An arginine at the start of a strand, just past a loop rich in glycine, alanine and serine, was the most distinctive residue of the site on the target, the UPF0235 protein Meso_3232 from Alphaproteobacteria. A 94-residue minibinder against this site was mutated in steps, and each candidate was compared with the working design, the best one found up to that point. All structures and binding effects described here were predicted by a model, and none is an experimental finding.

Target sequence: MPPSSWSRRSKNGIEIFVRLTPKSSSDAIEGVTEGPDGQAFLKARVRAIPEAGKANEALERLLASALGVPRRDVAVSSGAASRRKTVSITGDAAPLIASLDTIAEKRQGGGASAET

Starting binder sequence: PSGKELLLAILREMQSYIFISRAKKLRERGGTARDLYDFMARVVKKDANDPYIARLYRELLSMRNDEEFLRLLKIIVEGRGEDEEEVIRVIESQ

Computed backbone of the complex, before any changes:
Amino acid sequence: MPPSSWSRRSKNGIEIFVRLTPKSSSDAIEGVTEGPDGQAFLKARVRAIPEAGKANEALERLLASALGVPRRDVAVSSGAASRRKTVSITGDAAPLIASLDTIAEKRQGGGASAET
Amino acid sequence: PSGKELLLAILREMQSYIFISRAKKLRERGGTARDLYDFMARVVKKDANDPYIARLYRELLSMRNDEEFLRLLKIIVEGRGEDEEEVIRVIESQ
């Protein structure tokens, strides 16, 4: 079982690394990708433009909805002008990681339910 | 890495829409590759708490007076592209 390099435990939950594409045609989680430095990311896109925190806020809403957690428990903690975001998620780490792994696996296969 | 490799890394890892939008404004006002460089340096610096972005920032500083790097920025400033993918393809072809 390889450890997930796109997430890590924190004091009050987890931190995840997200590669965000803003100003897109949809809000969606798209699976896992790897950056040029070998860092793994959860890949996501949002419609919001990358100004005045709008893209970060949209990412927070997308993740909160996908995980079924309160909006206040999800916060972008770094990556102002970068596509490379760190997101803090408050809660029990093990269930959160399991949920994210499930979400990432479904999206990695290209989105349709029949692809499993 | 070469100036081309650095520029492509920045365009792919930052929100490059910001640079393309600035280039359009510079074009309208007679702005230069130097103006785009200065803006790019300010934007990349903001995220230099990420070690990978910090490395890109240090490399960008070393290119401040690199003639080939500034030539590539001039292509962006003078180009008509508003699409991130089109701009990346143009730079790749250099």

In the starting complex that arginine, target R84, formed a salt bridge with binder D50 and lay against binder Y52 and I53. The preceding target loop, G79 to R83, was held between binder D47 and the binder segment from E13 to Q15. Binder E13 and E84 paired with target R19 and R83, respectively, while binder Y17 rested on target P50.

The first candidate carried E13R, in helix 1. Besides pairing with target R19, the glutamate had touched P36 and shared a main-chain hydrogen bond with R83. The modelled interaction became much weaker. The arginine kept the main-chain bond and added a backbone hydrogen bond to target S82, but it lost the salt bridge and brought a positive charge close to target R84. Binder D50 also lost its salt bridge, and binder Y52 left target P36 and D37. Charge repulsion in this arginine-rich patch probably disturbed the neighbouring contacts.

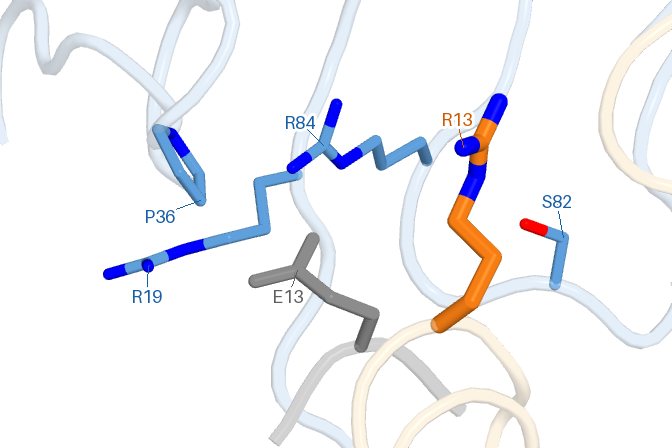
E13R beside target R19, P36, S82 and R84, with the old side chain in gray, the new one in orange and target residues in blue. These views use one predicted model apiece and draw its polar contacts as dashes; the text follows the consensus of the predictions, so the two can differ.

Y52I replaced a helix 4 tyrosine that had rested against target P36, D37 and R84. This candidate was expected to be a much weaker binder. Isoleucine still reached D37 and R84 but not P36, and a new contact between binder E13 and target R84 did not compensate. A short, branched side chain apparently could not cover the surface spanned by the ring.

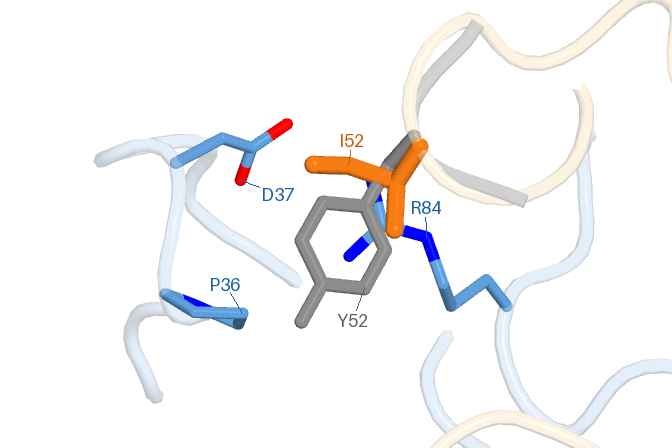
Y52I with target P36, D37 and R84.

In helix 3, D47I changed an aspartate that had touched target G79 and S82 and hydrogen-bonded to the backbone of A80, A81 and S82. The modelled interaction weakened sharply, and the binder could no longer be placed on the target with confidence. A carboxylate can accept hydrogen bonds from successive backbone amides in a loop, whereas the isoleucine side chain accepts none, so the mutation probably removed an anchor.

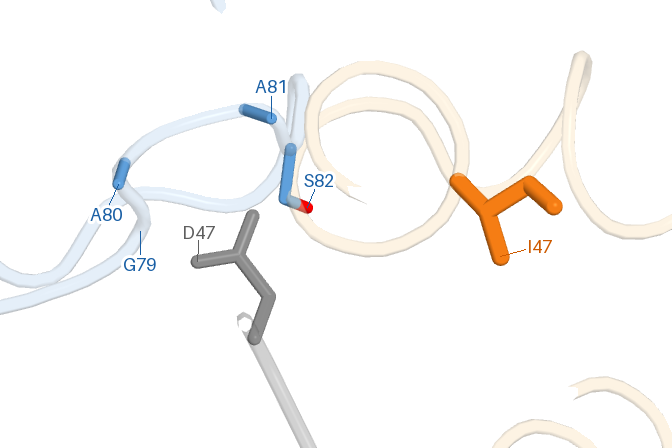
D47I, laid onto the earlier design's pose, with target G79, A80, A81 and S82.

Y52D returned to the tyrosine that lay across target P36, D37 and R84. A far weaker binder was predicted, with no reliable arrangement of the complex. Although aspartate could in principle pair with R84, it offers little packing surface and might be repelled by target D37. Taken with the isoleucine result, this suggested that the position depended on the breadth of the tyrosine.

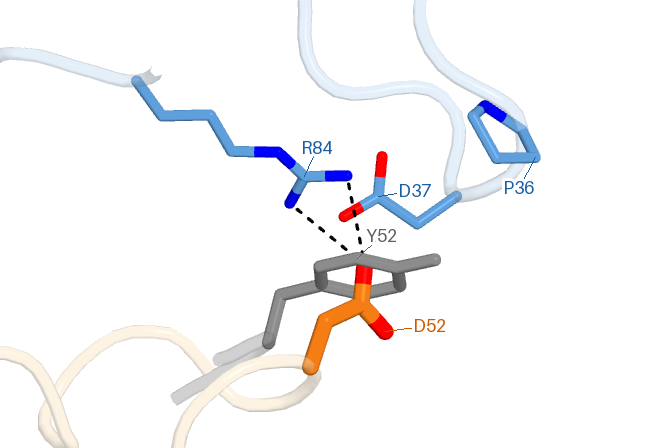
Y52D with target P36, D37 and R84.

M14H altered the loop after helix 1, where the methionine had contacted target A81 and S82 and its backbone had hydrogen-bonded to R83. The modelled interaction got weaker. Histidine preserved the backbone bond and the S82 contact but lost A81. The flexible, nonpolar methionine probably fitted against the alanine better than a rigid, polar ring did.

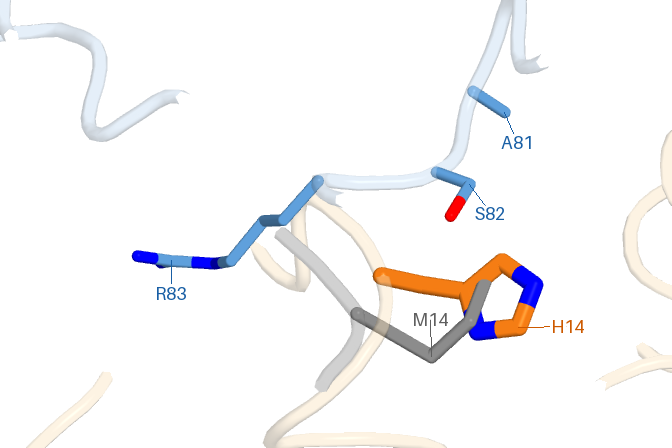
M14H with target A81, S82 and R83.

The next candidate, R80Y, changed a binder loop arginine that had no lasting contact with the target. It was expected to be a stronger binder and became the working design. The tyrosine made no lasting contact either, so the interface offered no explanation, although an effect on the binder's own fold was possible.

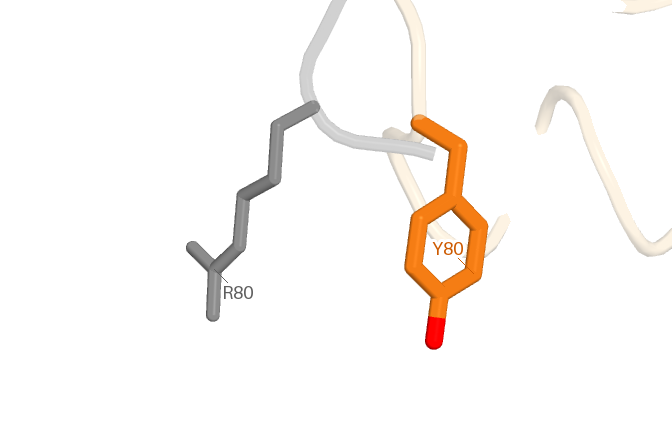
R80Y in the binder, with no target residue close enough to be drawn.

A33P replaced a helix 3 alanine that also lay away from the target. The modelled interaction was essentially unchanged, and the mutation was not kept. Proline likewise stayed clear of the interface. It often disrupts helices, but may have been tolerated because it sat early in this one.

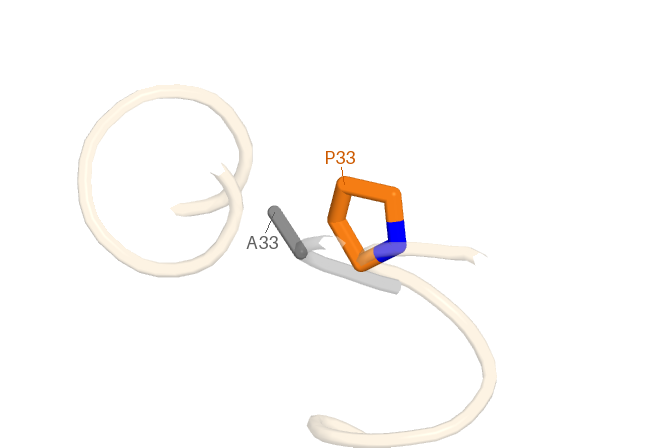
A33P in the binder, with no target residue near enough to show.

Further along that helix, V44I enlarged a valine that had no steady partner on the target. The modelled interaction got stronger, and the mutation joined R80Y in the working design. Isoleucine gained no target contact, and binder Q15 lost a hydrogen bond to the backbone of target S82. The contacts therefore did not account for the gain, which may have come from packing within the binder.

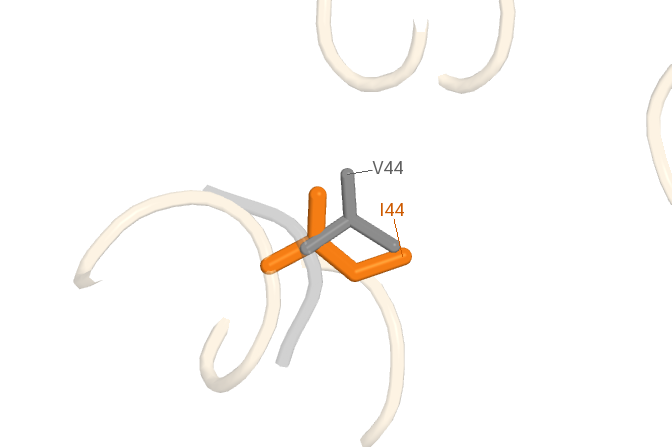
V44I in the binder, with no target residue within drawing range.

N49Y exchanged a loop asparagine that, in the working design, hydrogen-bonded to target S78. The result was expected to be a weaker binder. Tyrosine found no stable contact with the target, although binder D47 gained one with target A80. The short amide was probably better placed than a bulky ring to meet the serine.

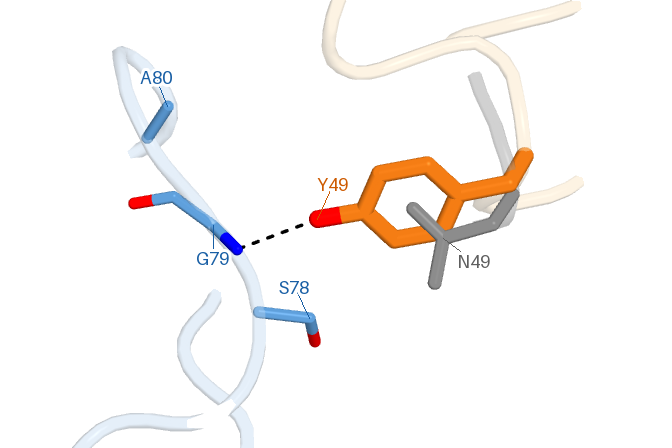
N49Y with target S78, G79 and A80.

E13N and D50G were made together. The glutamate had paired with target R19, touched P36 and formed backbone hydrogen bonds to S82 and R83, while the aspartate had paired with target R84. The modelled interaction was far weaker, and no dependable pose emerged. Removing both negative charges opposite the arginines was a plausible cause, though the share of each mutation could not be separated.

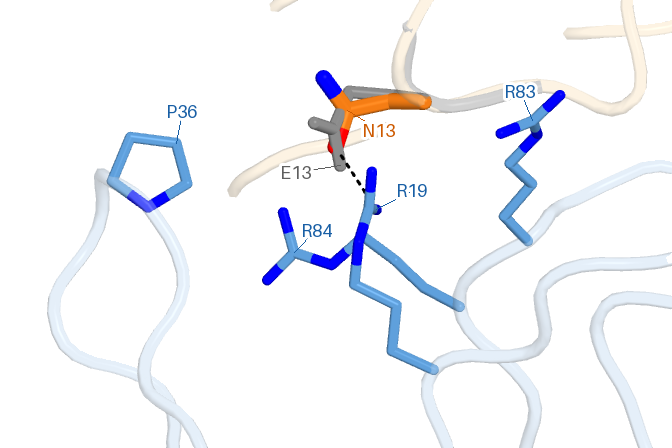
E13N with target R19, P36, R83 and R84.

Another candidate combined V43S in helix 3 with E59L in helix 4. The valine had only grazed target A81, and the glutamate had made no persistent target contact. A stronger binder was predicted, and both mutations were carried forward. Serine still only grazed A81 and leucine remained off the interface, but binder D47 now lay against target A80. A smaller residue at position 43 may have let helix 3 settle against the target loop, yet neither mutation was tested alone and neither could be given the credit.

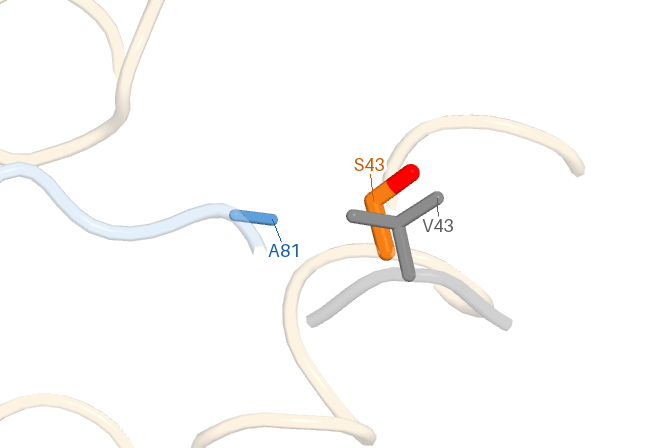
V43S with target A81.

E13T and M14L changed adjacent residues. By this stage the glutamate formed salt bridges with both target R19 and R84 and touched P36, while the methionine lay against target A81 and S82. The modelled interaction grew much weaker. Both backbone bonds to target R83 survived, and leucine reproduced the methionine's contacts, but threonine only rested on R84, without the salt bridges or P36. Binder I53 also left target R84, and binder Q15 traded a hydrogen bond with target K85 for one with the backbone of S82. The missing charge was the likeliest reason, in line with the other position 13 variants, although a cost from leucine could not be excluded.

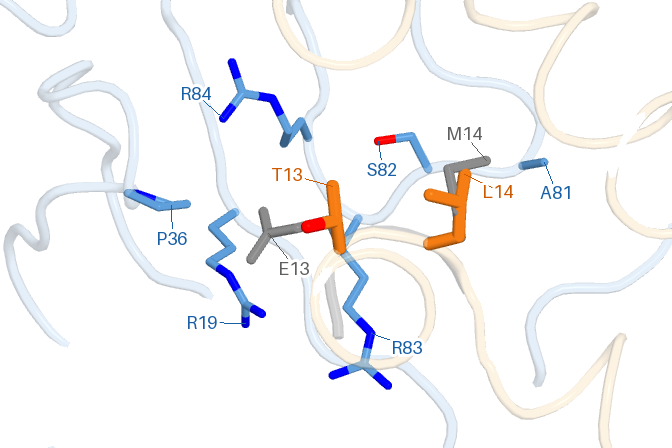
E13T and M14L with target R19, P36, A81, S82, R83 and R84.

In helix 2, I18Y replaced an isoleucine that sat against target P50. This candidate was expected to be a much weaker binder. The tyrosine touched target P50 and A81 and hydrogen-bonded to the backbone of P50. Nearby, binder Q15 lost its hydrogen bonds to target K85 and the A80 backbone, gaining a contact with P22 and a bond to the S82 backbone. The larger ring may have pushed the glutamine out of place, at a cost that the added contacts did not repay.

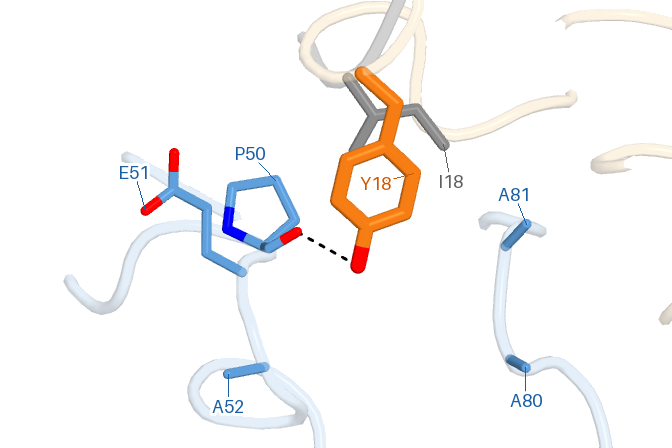
I18Y with target P50, E51, A52, A80 and A81.

Y17R changed the neighbouring tyrosine, which by then spread across target K23, I49, P50 and E51. The modelled interaction weakened greatly. Arginine retained only K23 and P50, and it placed its positive charge near that of the lysine. Lost aromatic packing and repulsion probably both contributed.

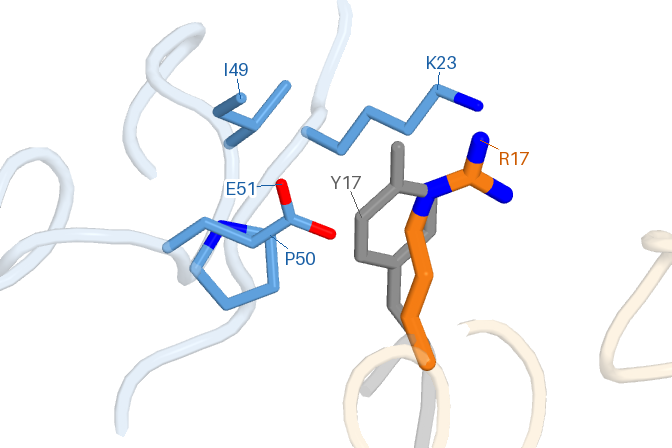
Y17R with target K23, I49, P50 and E51.

K46Y and N49R together replaced a helix 3 lysine that touched target A80 and the asparagine bonded to target S78. The pair was expected to give a far weaker binder. Tyrosine kept the A80 contact, but arginine merely brushed target S77 and S78. Binder Q15 also lost its bond to target K85, and binder Y17 lost target E51. As with N49Y, the missing S78 hydrogen bond may have mattered, but the effect could not be assigned to either mutation.

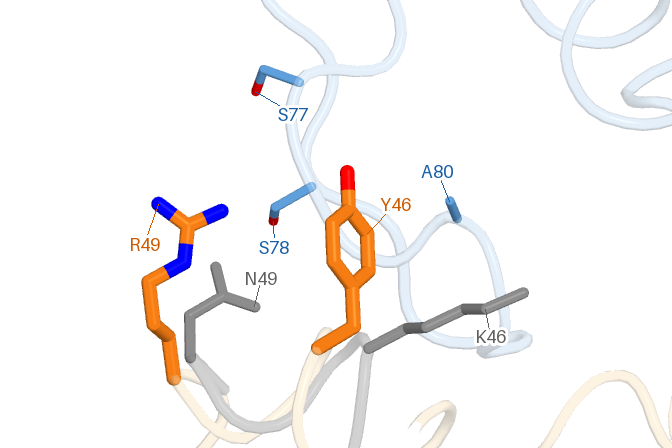
K46Y and N49R with target S77, S78 and A80.

Q15E altered a loop glutamine that touched target P50, A81, S82 and R83, hydrogen-bonded to K85 and the A80 backbone, and shared a main-chain bond with A81. The modelled interaction stayed about the same, and the working design kept its glutamine. Glutamate formed a salt bridge with target K85 but gave up the A80 bond and the R83 contact. The new charge pair plausibly offset the loss of the amide, which can donate a hydrogen bond where a carboxylate cannot.

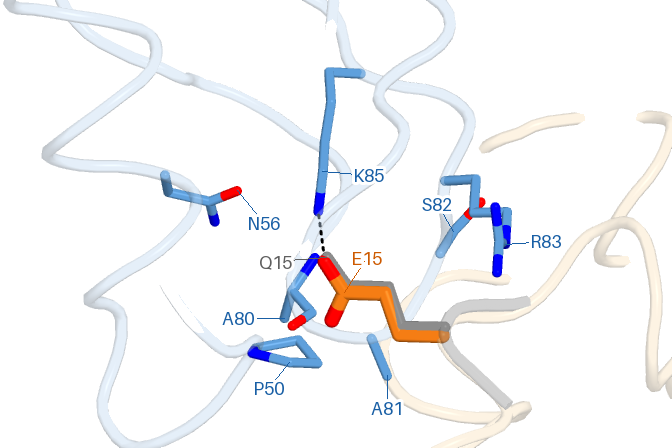
Q15E with target P50, N56, A80, A81, S82, R83 and K85.

The best design overall carried V43S, V44I, E59L and R80Y. It was expected to be a much stronger binder than the starting design, and its interface was predicted with confidence.

Final binder sequence: PSGKELLLAILREMQSYIFISRAKKLRERGGTARDLYDFMARSIKKDANDPYIARLYRLLLSMRNDEEFLRLLKIIVEGYGEDEEEVIRVIESQ

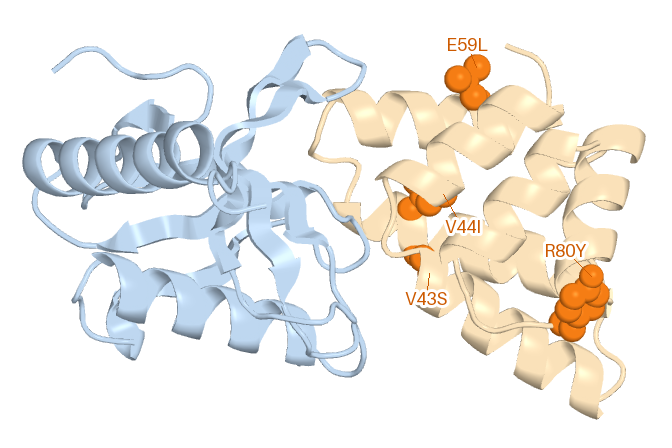
The whole final complex, with the target in pale blue, the binder in pale orange and the side chains that differ from the start as orange spheres.

Taken together, the predictions favored a binder that met the target's arginines with acidic side chains: E13 against R19 and R84, D50 against R84, and E84 against R83, although binder D50 was never changed alone and E84 was never changed. Along the target loop, they favored an aspartate at binder position 47 to bond with the backbone from G79 to S82, a short amide at 49 for S78, and methionine over histidine at 14. Either glutamine or glutamate served at position 15, opposite target K85. Tyrosines at binder positions 17 and 52 supplied broad packing around target P50 and P36, respectively, and the compact isoleucine was preferred to tyrosine at 18.

The predictions disfavored removing the charge at binder position 13 or 47, placing arginine beside the target's basic residues, replacing either interface tyrosine, and adding bulk at 18 or 49. The predicted gains all came from positions with little or no target contact, in candidates that left the main interface side chains in place.